The target is diadenosine tetraphosphate hydrolase from Moritella. Its binding site in this design combines two helical stretches with a strand residue and several loops.

Target sequence: MTQFLLHPQLVADTTLVGEFPLCQVLLTNDGNFPWLILVPKINGITEFHELTDEQQAQFLIESNAVSRLLKDGLYADKINIAALGNMVPQLHIHHVARFKEDACWPKPIWGQLPPISRTPEQAAQLITIISTTLKAGFISR

The starting binder is a nanobody of 112 residues: EVQLVESGGGLVQAGGSLRLSCVASGITLSHSITAWYRQPPGNERDWVATIMGERTFYADSVKGRFTVSRDNAKNTLYLQMNSLEPEDTATYYCWDLRRPIWGQGTLVTVSS

Computed backbone of the complex, before any changes:
Amino acid sequence: MTQFLLHPQLVADTTLVGEFPLCQVLLTNDGNFPWLILVPKINGITEFHELTDEQQAQFLIESNAVSRLLKDGLYADKINIAALGNMVPQLHIHHVARFKEDACWPKPIWGQLPPISRTPEQAAQLITIISTTLKAGFISR
Amino acid sequence: EVQLVESGGGLVQAGGSLRLSCVASGITLSHSITAWYRQPPGNERDWVATIMGERTFYADSVKGRFTVSRDNAKNTLYLQMNSLEPEDTATYYCWDLRRPIWGQGTLVTVSS
């Protein structure tokens, strides 16, 4: 069994929250937004259509769980979902909580703000909130 | 527009108490995750306490001495600081998940 390898840039930009059966769940280090990334644990996949039908169905289950966390658990007004693979080709799907009050509303967040660092304590706390809210099929790290 | 305005800082002797306030406008604190941070002189900003709904969380360095609370009617976040130590000297900032910007803060100086 080949071990799944997360792309080095994703490792550098994120903190692992935990995993579902299909995806790792990553928290971005940019503190401007509650911004999670789902990465299917399949080496060599670069586009969503390369997943099998069963994997795509499983992805929606996991993506919906994350979306409910952001919407209901973190009080988001909207969820933005995007797969932007031009720099990091490994398939990864952004899930961003958006607030009418956030710094970029109503624009997409990419290219808008310099990142704000989270302290380790701030990251750990947000990860705890996320992992305790994501229950079914989720294994916290 | 979203504003978070901190107040209540000042000079206090070690062992004393202060209550900080953070008045919010443009957001509703009861439907958010709100926190206190502090920046000691010449140092990085550190997390102090968080309130999320009815749950509260504290940094180890302030547990048992500080209490975070919220008055929903006034849309105001509070930090009750007891048994203050010189190491608590810092500018204190409130922060909210919906709009994570930093205001001016309120200076707390604890003299020995």
């Amino acid at each position: 069994m080949t071990q799944f390898l997360l792309h080095p840039q994703l490792v550098a930009d994120t903190t692992l929250v935990g995993e579902f059966p299909l995806c790792q769940v990553l928290l971005t280090n940019d503190g401007n937004f509650p911004w999670l990334i789902l990465v299917p644990k399949i080496n060599g996949i670069t586009e969503f259509h390369e997943l099998t039908d069963e994997q795509q169905a499983q992805f929606l289950i996991e993506s919906n769980a994350v979306s409910r966390l952001l919407k209901d658990g973190l009080y988001a007004d909207k969820i933005n979902i995007a797969a932007l693979g031009n720099m990091v080709p490994q398939l990864h799907i952004h899930h961003v909580a958006r607030f009418k009050e956030d710094a970029c509303w109503p624009k997409p967040i990419w290219g808008q703000l310099p990142p704000i660092s989270r302290t380790p304590e701030q990251a750990a706390q947000l990860i705890t909130i996320i992992s305790t809210t994501l229950k079914a099929g989720f294994i916290s790290r | 527009e979203v504003q978070l305005v901190e107040s209540g800082g000042g000079l206090v002797q070690a062992g004393g108490s202060l209550r900080l306030s953070c008045v919010a406008s443009g957001i509703t604190l009861s439907h958010s995750i709100t926190a206190w941070y502090r920046q000691p002189p010449g140092n990085e900003r550190d997390w102090v306490a968080t309130i999320m709904g009815e749950r509260t969380f504290y940094a180890d360095s302030v547990k048992g001495r500080f209490t975070v609370s919220r008055d929903n009617a006034k849309n105001t976040l509070y930090l009750q600081m007891n048994s203050l130590e010189p190491e608590d000297t810092a500018t204190y900032y409130c922060w909210d998940l919906r709009r994570p910007i930093w205001g001016q803060g309120t200076l707390v100086t604890v003299s020995s």

The site includes target residues G31 to P34, L69 to D77, F99 to E101, and a helical face from E121 to T133. Numbering is sequential along each chain and follows no antibody scheme. Every structure here is modeled, and every binding outcome is a prediction from the modeled interface, not a measurement. Each variant is built on the baseline, the best design so far.

Changing T to Y at position 50 and P to N at position 100 is predicted to destabilize the complex. In the starting binder, T50 of CDR2 hydrogen-bonds to target Q125, and P100 of CDR3 rests against target N32. The variant cannot be placed reliably, so its contacts offer no explanation. Neither change is kept.

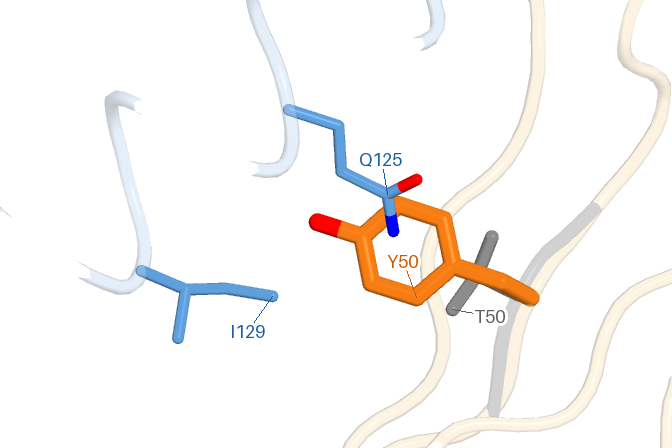
T to Y at position 50, overlaid on the earlier pose near target Q125 and I129, with the old side chain gray, the new one orange and target residues blue. These views use one predicted model apiece and draw its polar contacts as dashes; the text counts only contacts that most of the models share.

When introduced into the binder, I to V at position 33 improves predicted binding. Both side chains pack against target L74 from CDR1, but valine is one carbon smaller. It may let the neighboring loop settle, since the backbone of binder G53 gains a hydrogen bond to target Y75, although some packing on target E121 and Q125 is lost. V33 enters the baseline.

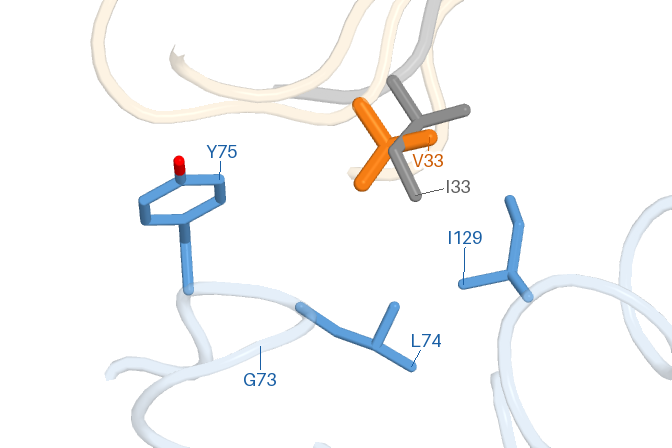
I to V at position 33, beside target G73, L74, Y75 and I129.

With M to T at position 52 and R to L at position 99, modeled binding gets better. Binder residue 52 leaves target I129 and only grazes G73 and Y75, while binder F57 gains packing on target T128 and I129. The new leucine lies against target E101, whereas arginine lay against D102 and A103. Either rearrangement could contribute, and both changes are kept.

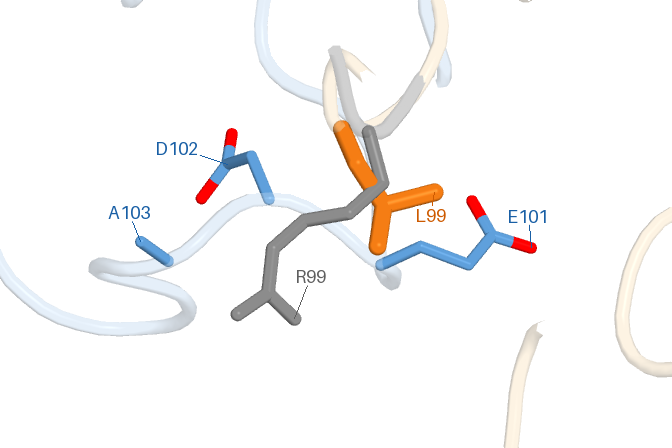
R to L at position 99, beside target E101, D102 and A103.

The variant reverting T to M at position 52 comes out behind the baseline in predicted affinity. Methionine regains target I129, and binder W47 gains target E121, so the contacts do not explain the decline. Threonine is preferred in this setting and stays.

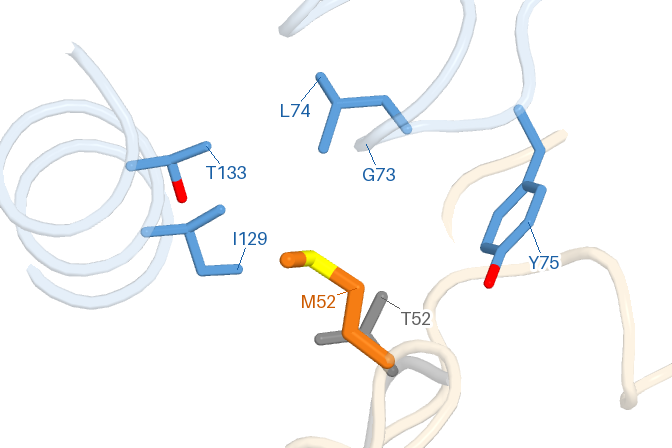
T to M at position 52, beside target G73, L74, Y75, I129 and T133.

With S to D at position 30 and F to L at position 57, predicted affinity falls. Binder D30 loses serine's faint contact with target Y75, and binder L57 holds target I129 but not T128. Binder R98 also loses its salt bridges to target D77 and E101 and its hydrogen bond to the Y75 backbone. Both reduced packing and lost charge pairing may matter. The baseline stands.

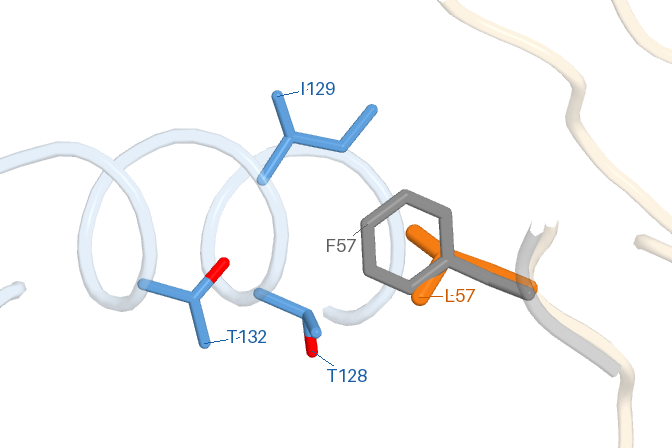
F to L at position 57, beside target T128, I129 and T132.

Changing H to K at position 31 and P to K at position 100 is predicted to stabilize the complex. Binder K31 touches target Y75 less than histidine did, but binder K100 hydrogen-bonds to the backbone of target N32, where proline only packed. Proline has no hydrogen-bond donor, so lysine plausibly suits this loop better. Binder Y37 and W47 also gain packing on the target helix. The pair is carried forward.

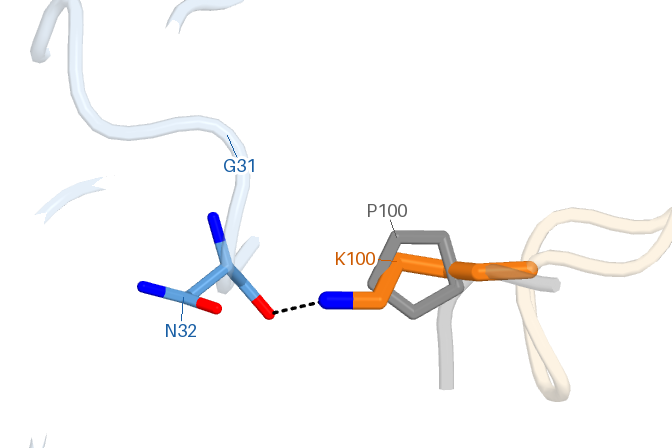
P to K at position 100, beside target G31 and N32.

Introduced together, T to M at position 52 and R to S at position 55 improve predicted binding. The binder gives up hydrogen bonds from T52 to the target G73 backbone and from R55 to target T133. Its M52 now packs against target G73 and I129, and its S30 backbone bonds to target Y75. Methionine alone fared worse earlier, so its value seems to depend on context, perhaps on removal of the bulky arginine. Both changes join the baseline.

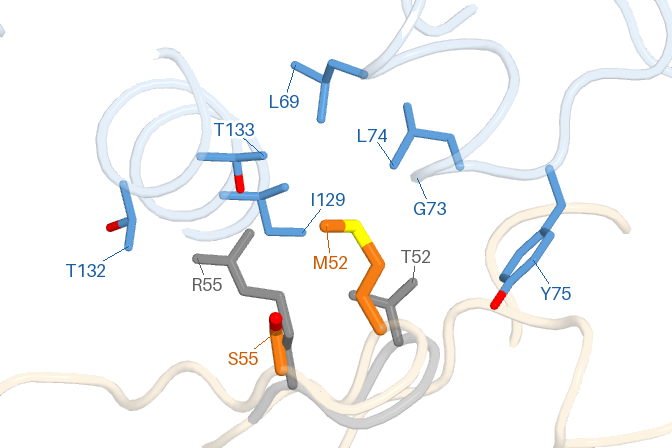
T to M at position 52 and R to S at position 55, with target residues including G73, I129 and T133.

When it comes to S to G at position 32 and V to S at position 33, modeled binding gets worse. Binder residue 32 only brushes target Y75 either way, while S33 loses valine's packing on target L74 and Y75. A small polar group probably covers this hydrophobic patch poorly, and glycine may loosen the loop. Neither is kept.

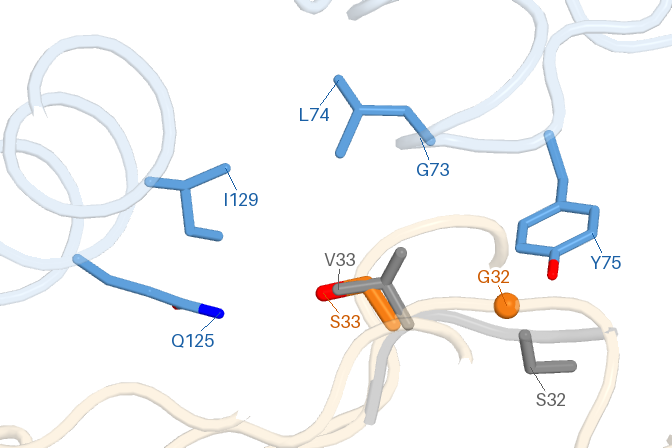
S to G at position 32 and V to S at position 33, near target G73, L74, Y75, Q125 and I129.

The variant with F to L at position 57 and L to G at position 99 comes out far behind the baseline in predicted affinity. Binder F57 spans target T128, I129 and T132, whereas leucine reaches only I129. Glycine gives up the contact with target E101. Thinner packing in two separate places likely accounts for the loss, and the baseline stands.

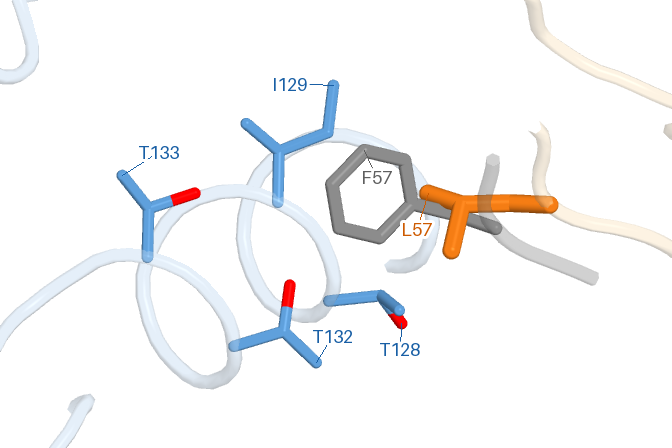
F to L at position 57, facing target T128, I129, T132 and T133.

With T to L at position 50, predicted affinity falls sharply. Leucine packs against target Q125 and I129, which threonine hardly reaches, but binder Y37 loses its packing on target Q122, and binder D46 and W47 lose theirs on target E121. The extra bulk may prop the framework away from the helix. T50 stays.

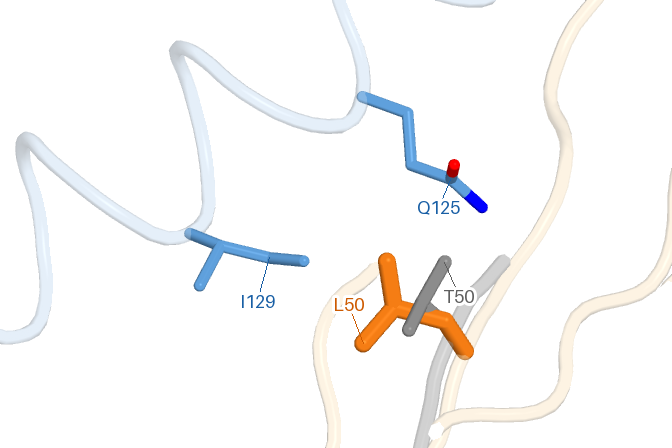
T to L at position 50, beside target Q125 and I129.

Changing L to F at position 99 and K to Y at position 100 is predicted to destabilize the complex greatly. Phenylalanine still contacts target E101, but tyrosine merely skims target G31, losing lysine's hydrogen bonds to the G31 and N32 backbones. That loss is a plausible cause, though the changes are not separated. Both are dropped.

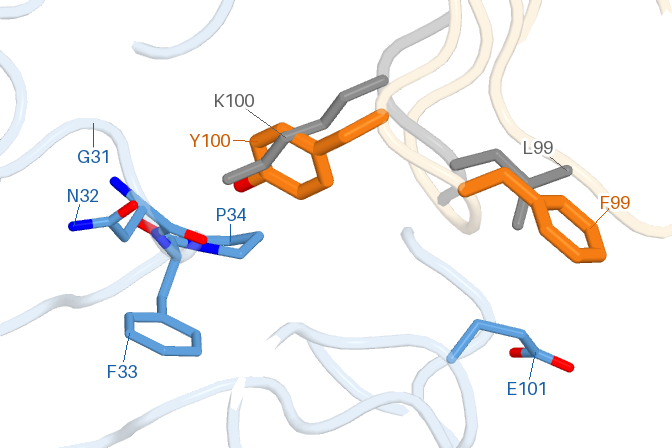
L to F at position 99 and K to Y at position 100, near target G31 to P34 and E101.

Introducing G to E at position 53 and F to D at position 57 severely impairs predicted binding. In the baseline, G53 sits at the edge of target Y75, and F57 covers the target helix around I129. A carboxylate would probably suit that uncharged surface poorly, but the variant has no dependable pose to confirm this. It is set aside.

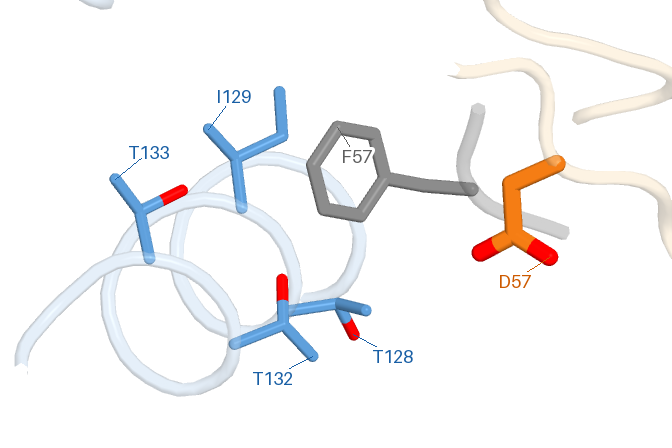
F to D at position 57, near target T128, I129, T132 and T133.

As for S to R at position 30 and F to L at position 57, modeled binding gets much worse. Binder residue 30 loses its backbone hydrogen bond to target Y75, and binder D46 its packing on target E121. Leucine here keeps the same partners as phenylalanine, so the contacts only partly explain so large a drop. The baseline is retained.

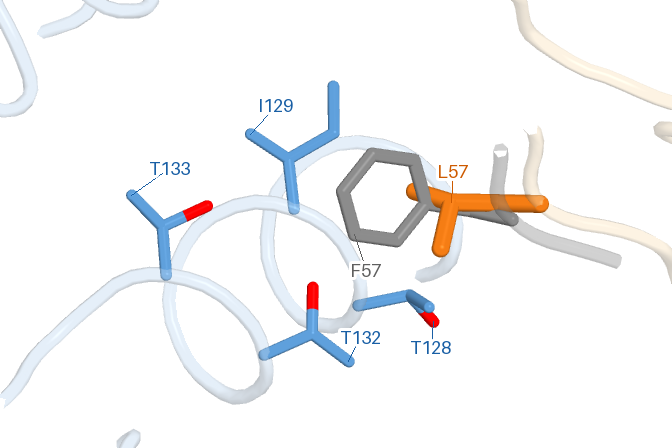
F to L at position 57, alongside target T128, I129, T132 and T133.

The variant with M to N at position 52 and G to M at position 53 trails the baseline in predicted affinity. Binder N52 hydrogen-bonds to the target G73 backbone, and binder M53 packs against target Y75 and bonds to it through its own backbone. These gains may not repay the lost packing on target I129 or the loss of glycine's flexibility. Neither change is kept.

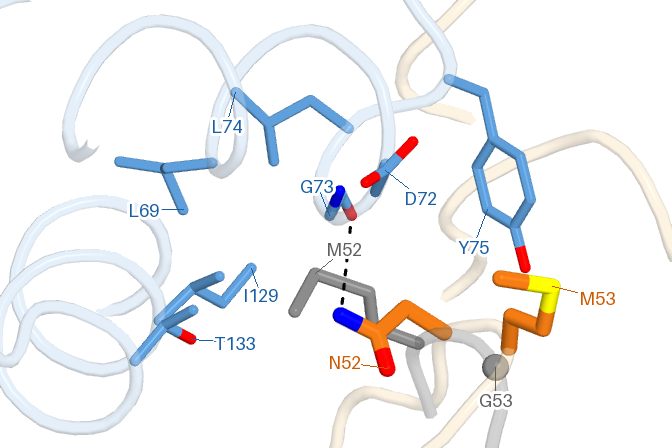
M to N at position 52 and G to M at position 53, with target residues including G73, Y75 and I129.

With F to M at position 57 and W to T at position 95, predicted affinity falls steeply. Binder M57 makes only glancing contact with the helix that phenylalanine covered. Binder W95 scarcely meets the target, as does its replacement, but the large ring may support the binder's own structure. The pose shifts, and binder V33 loses target L74 while binder Y37 loses its hydrogen bond to target Q125. The baseline stands.

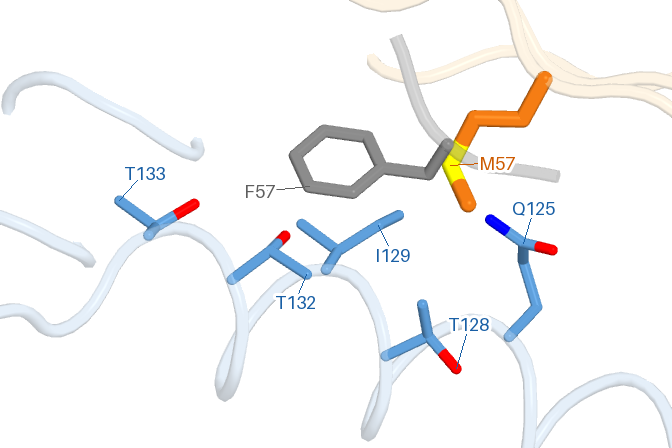
F to M at position 57, near target Q125, T128, I129, T132 and T133.

Changing T to Y at position 50 alone is predicted to destabilize the complex greatly. Tyrosine reaches farther than threonine, hydrogen-bonding to target T132, T133 and the I129 backbone, yet binder Y37 loses its packing on target Q122 and its bond to Q125. As with leucine, local gains appear to cost framework contacts. The change is dropped.

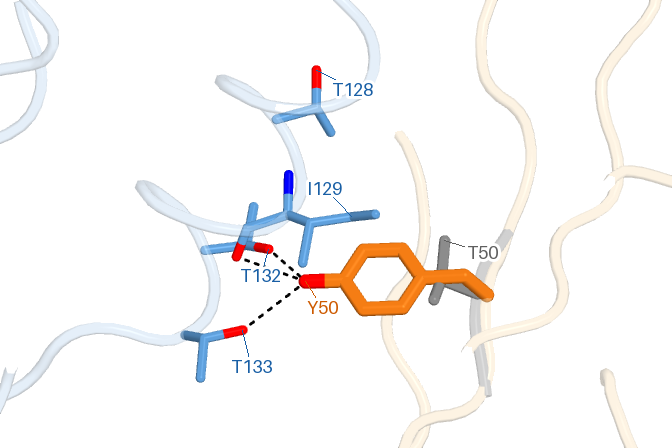
T to Y at position 50, with the old binder overlaid on the new pose, near target T128, I129, T132 and T133.

The best design carries K31, V33, S55, L99 and K100, with position 52 back at its original methionine. Its modeled interface is confident, and it is predicted to bind far better than the starting nanobody.

Final sequence: EVQLVESGGGLVQAGGSLRLSCVASGITLSKSVTAWYRQPPGNERDWVATIMGESTFYADSVKGRFTVSRDNAKNTLYLQMNSLEPEDTATYYCWDLRLKIWGQGTLVTVSS

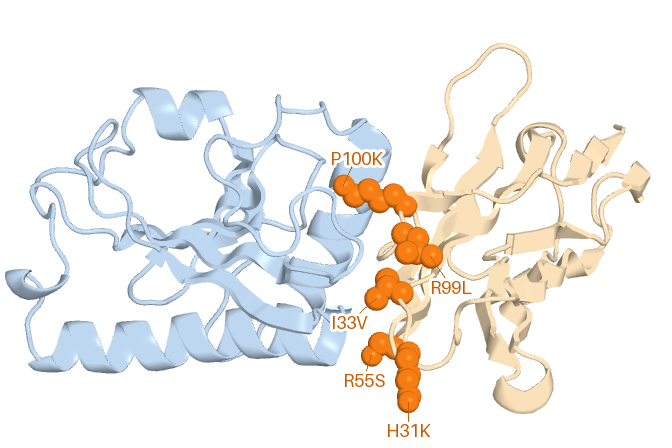
The final complex, with the target pale blue, the binder pale orange and side chains that differ from the start as orange spheres.

Along the target helix from E121 to T133, the predictions favor aromatic binder residues Y37, W47 and F57, with a small threonine at position 50. Against target L74 and Y75 they favor a compact hydrophobic valine at binder position 33, accompanied by L97 and a backbone hydrogen bond from S30. Binder position 52 depends on context: threonine does better alongside R55, while methionine succeeds together with S55. In CDR3, the favored design pairs R98 with target D77 and E101, lays L99 against target E101, and offers a hydrogen-bond donor, K100, to the target G31 and N32 backbones.

The predictions disfavor bulk at binder position 50. They also go against every variant that replaces F57, makes position 33 polar or removes K100, although each of those carries a second change. Overall, they favor preserving the framework's contact with the helix over adding local contacts at its expense.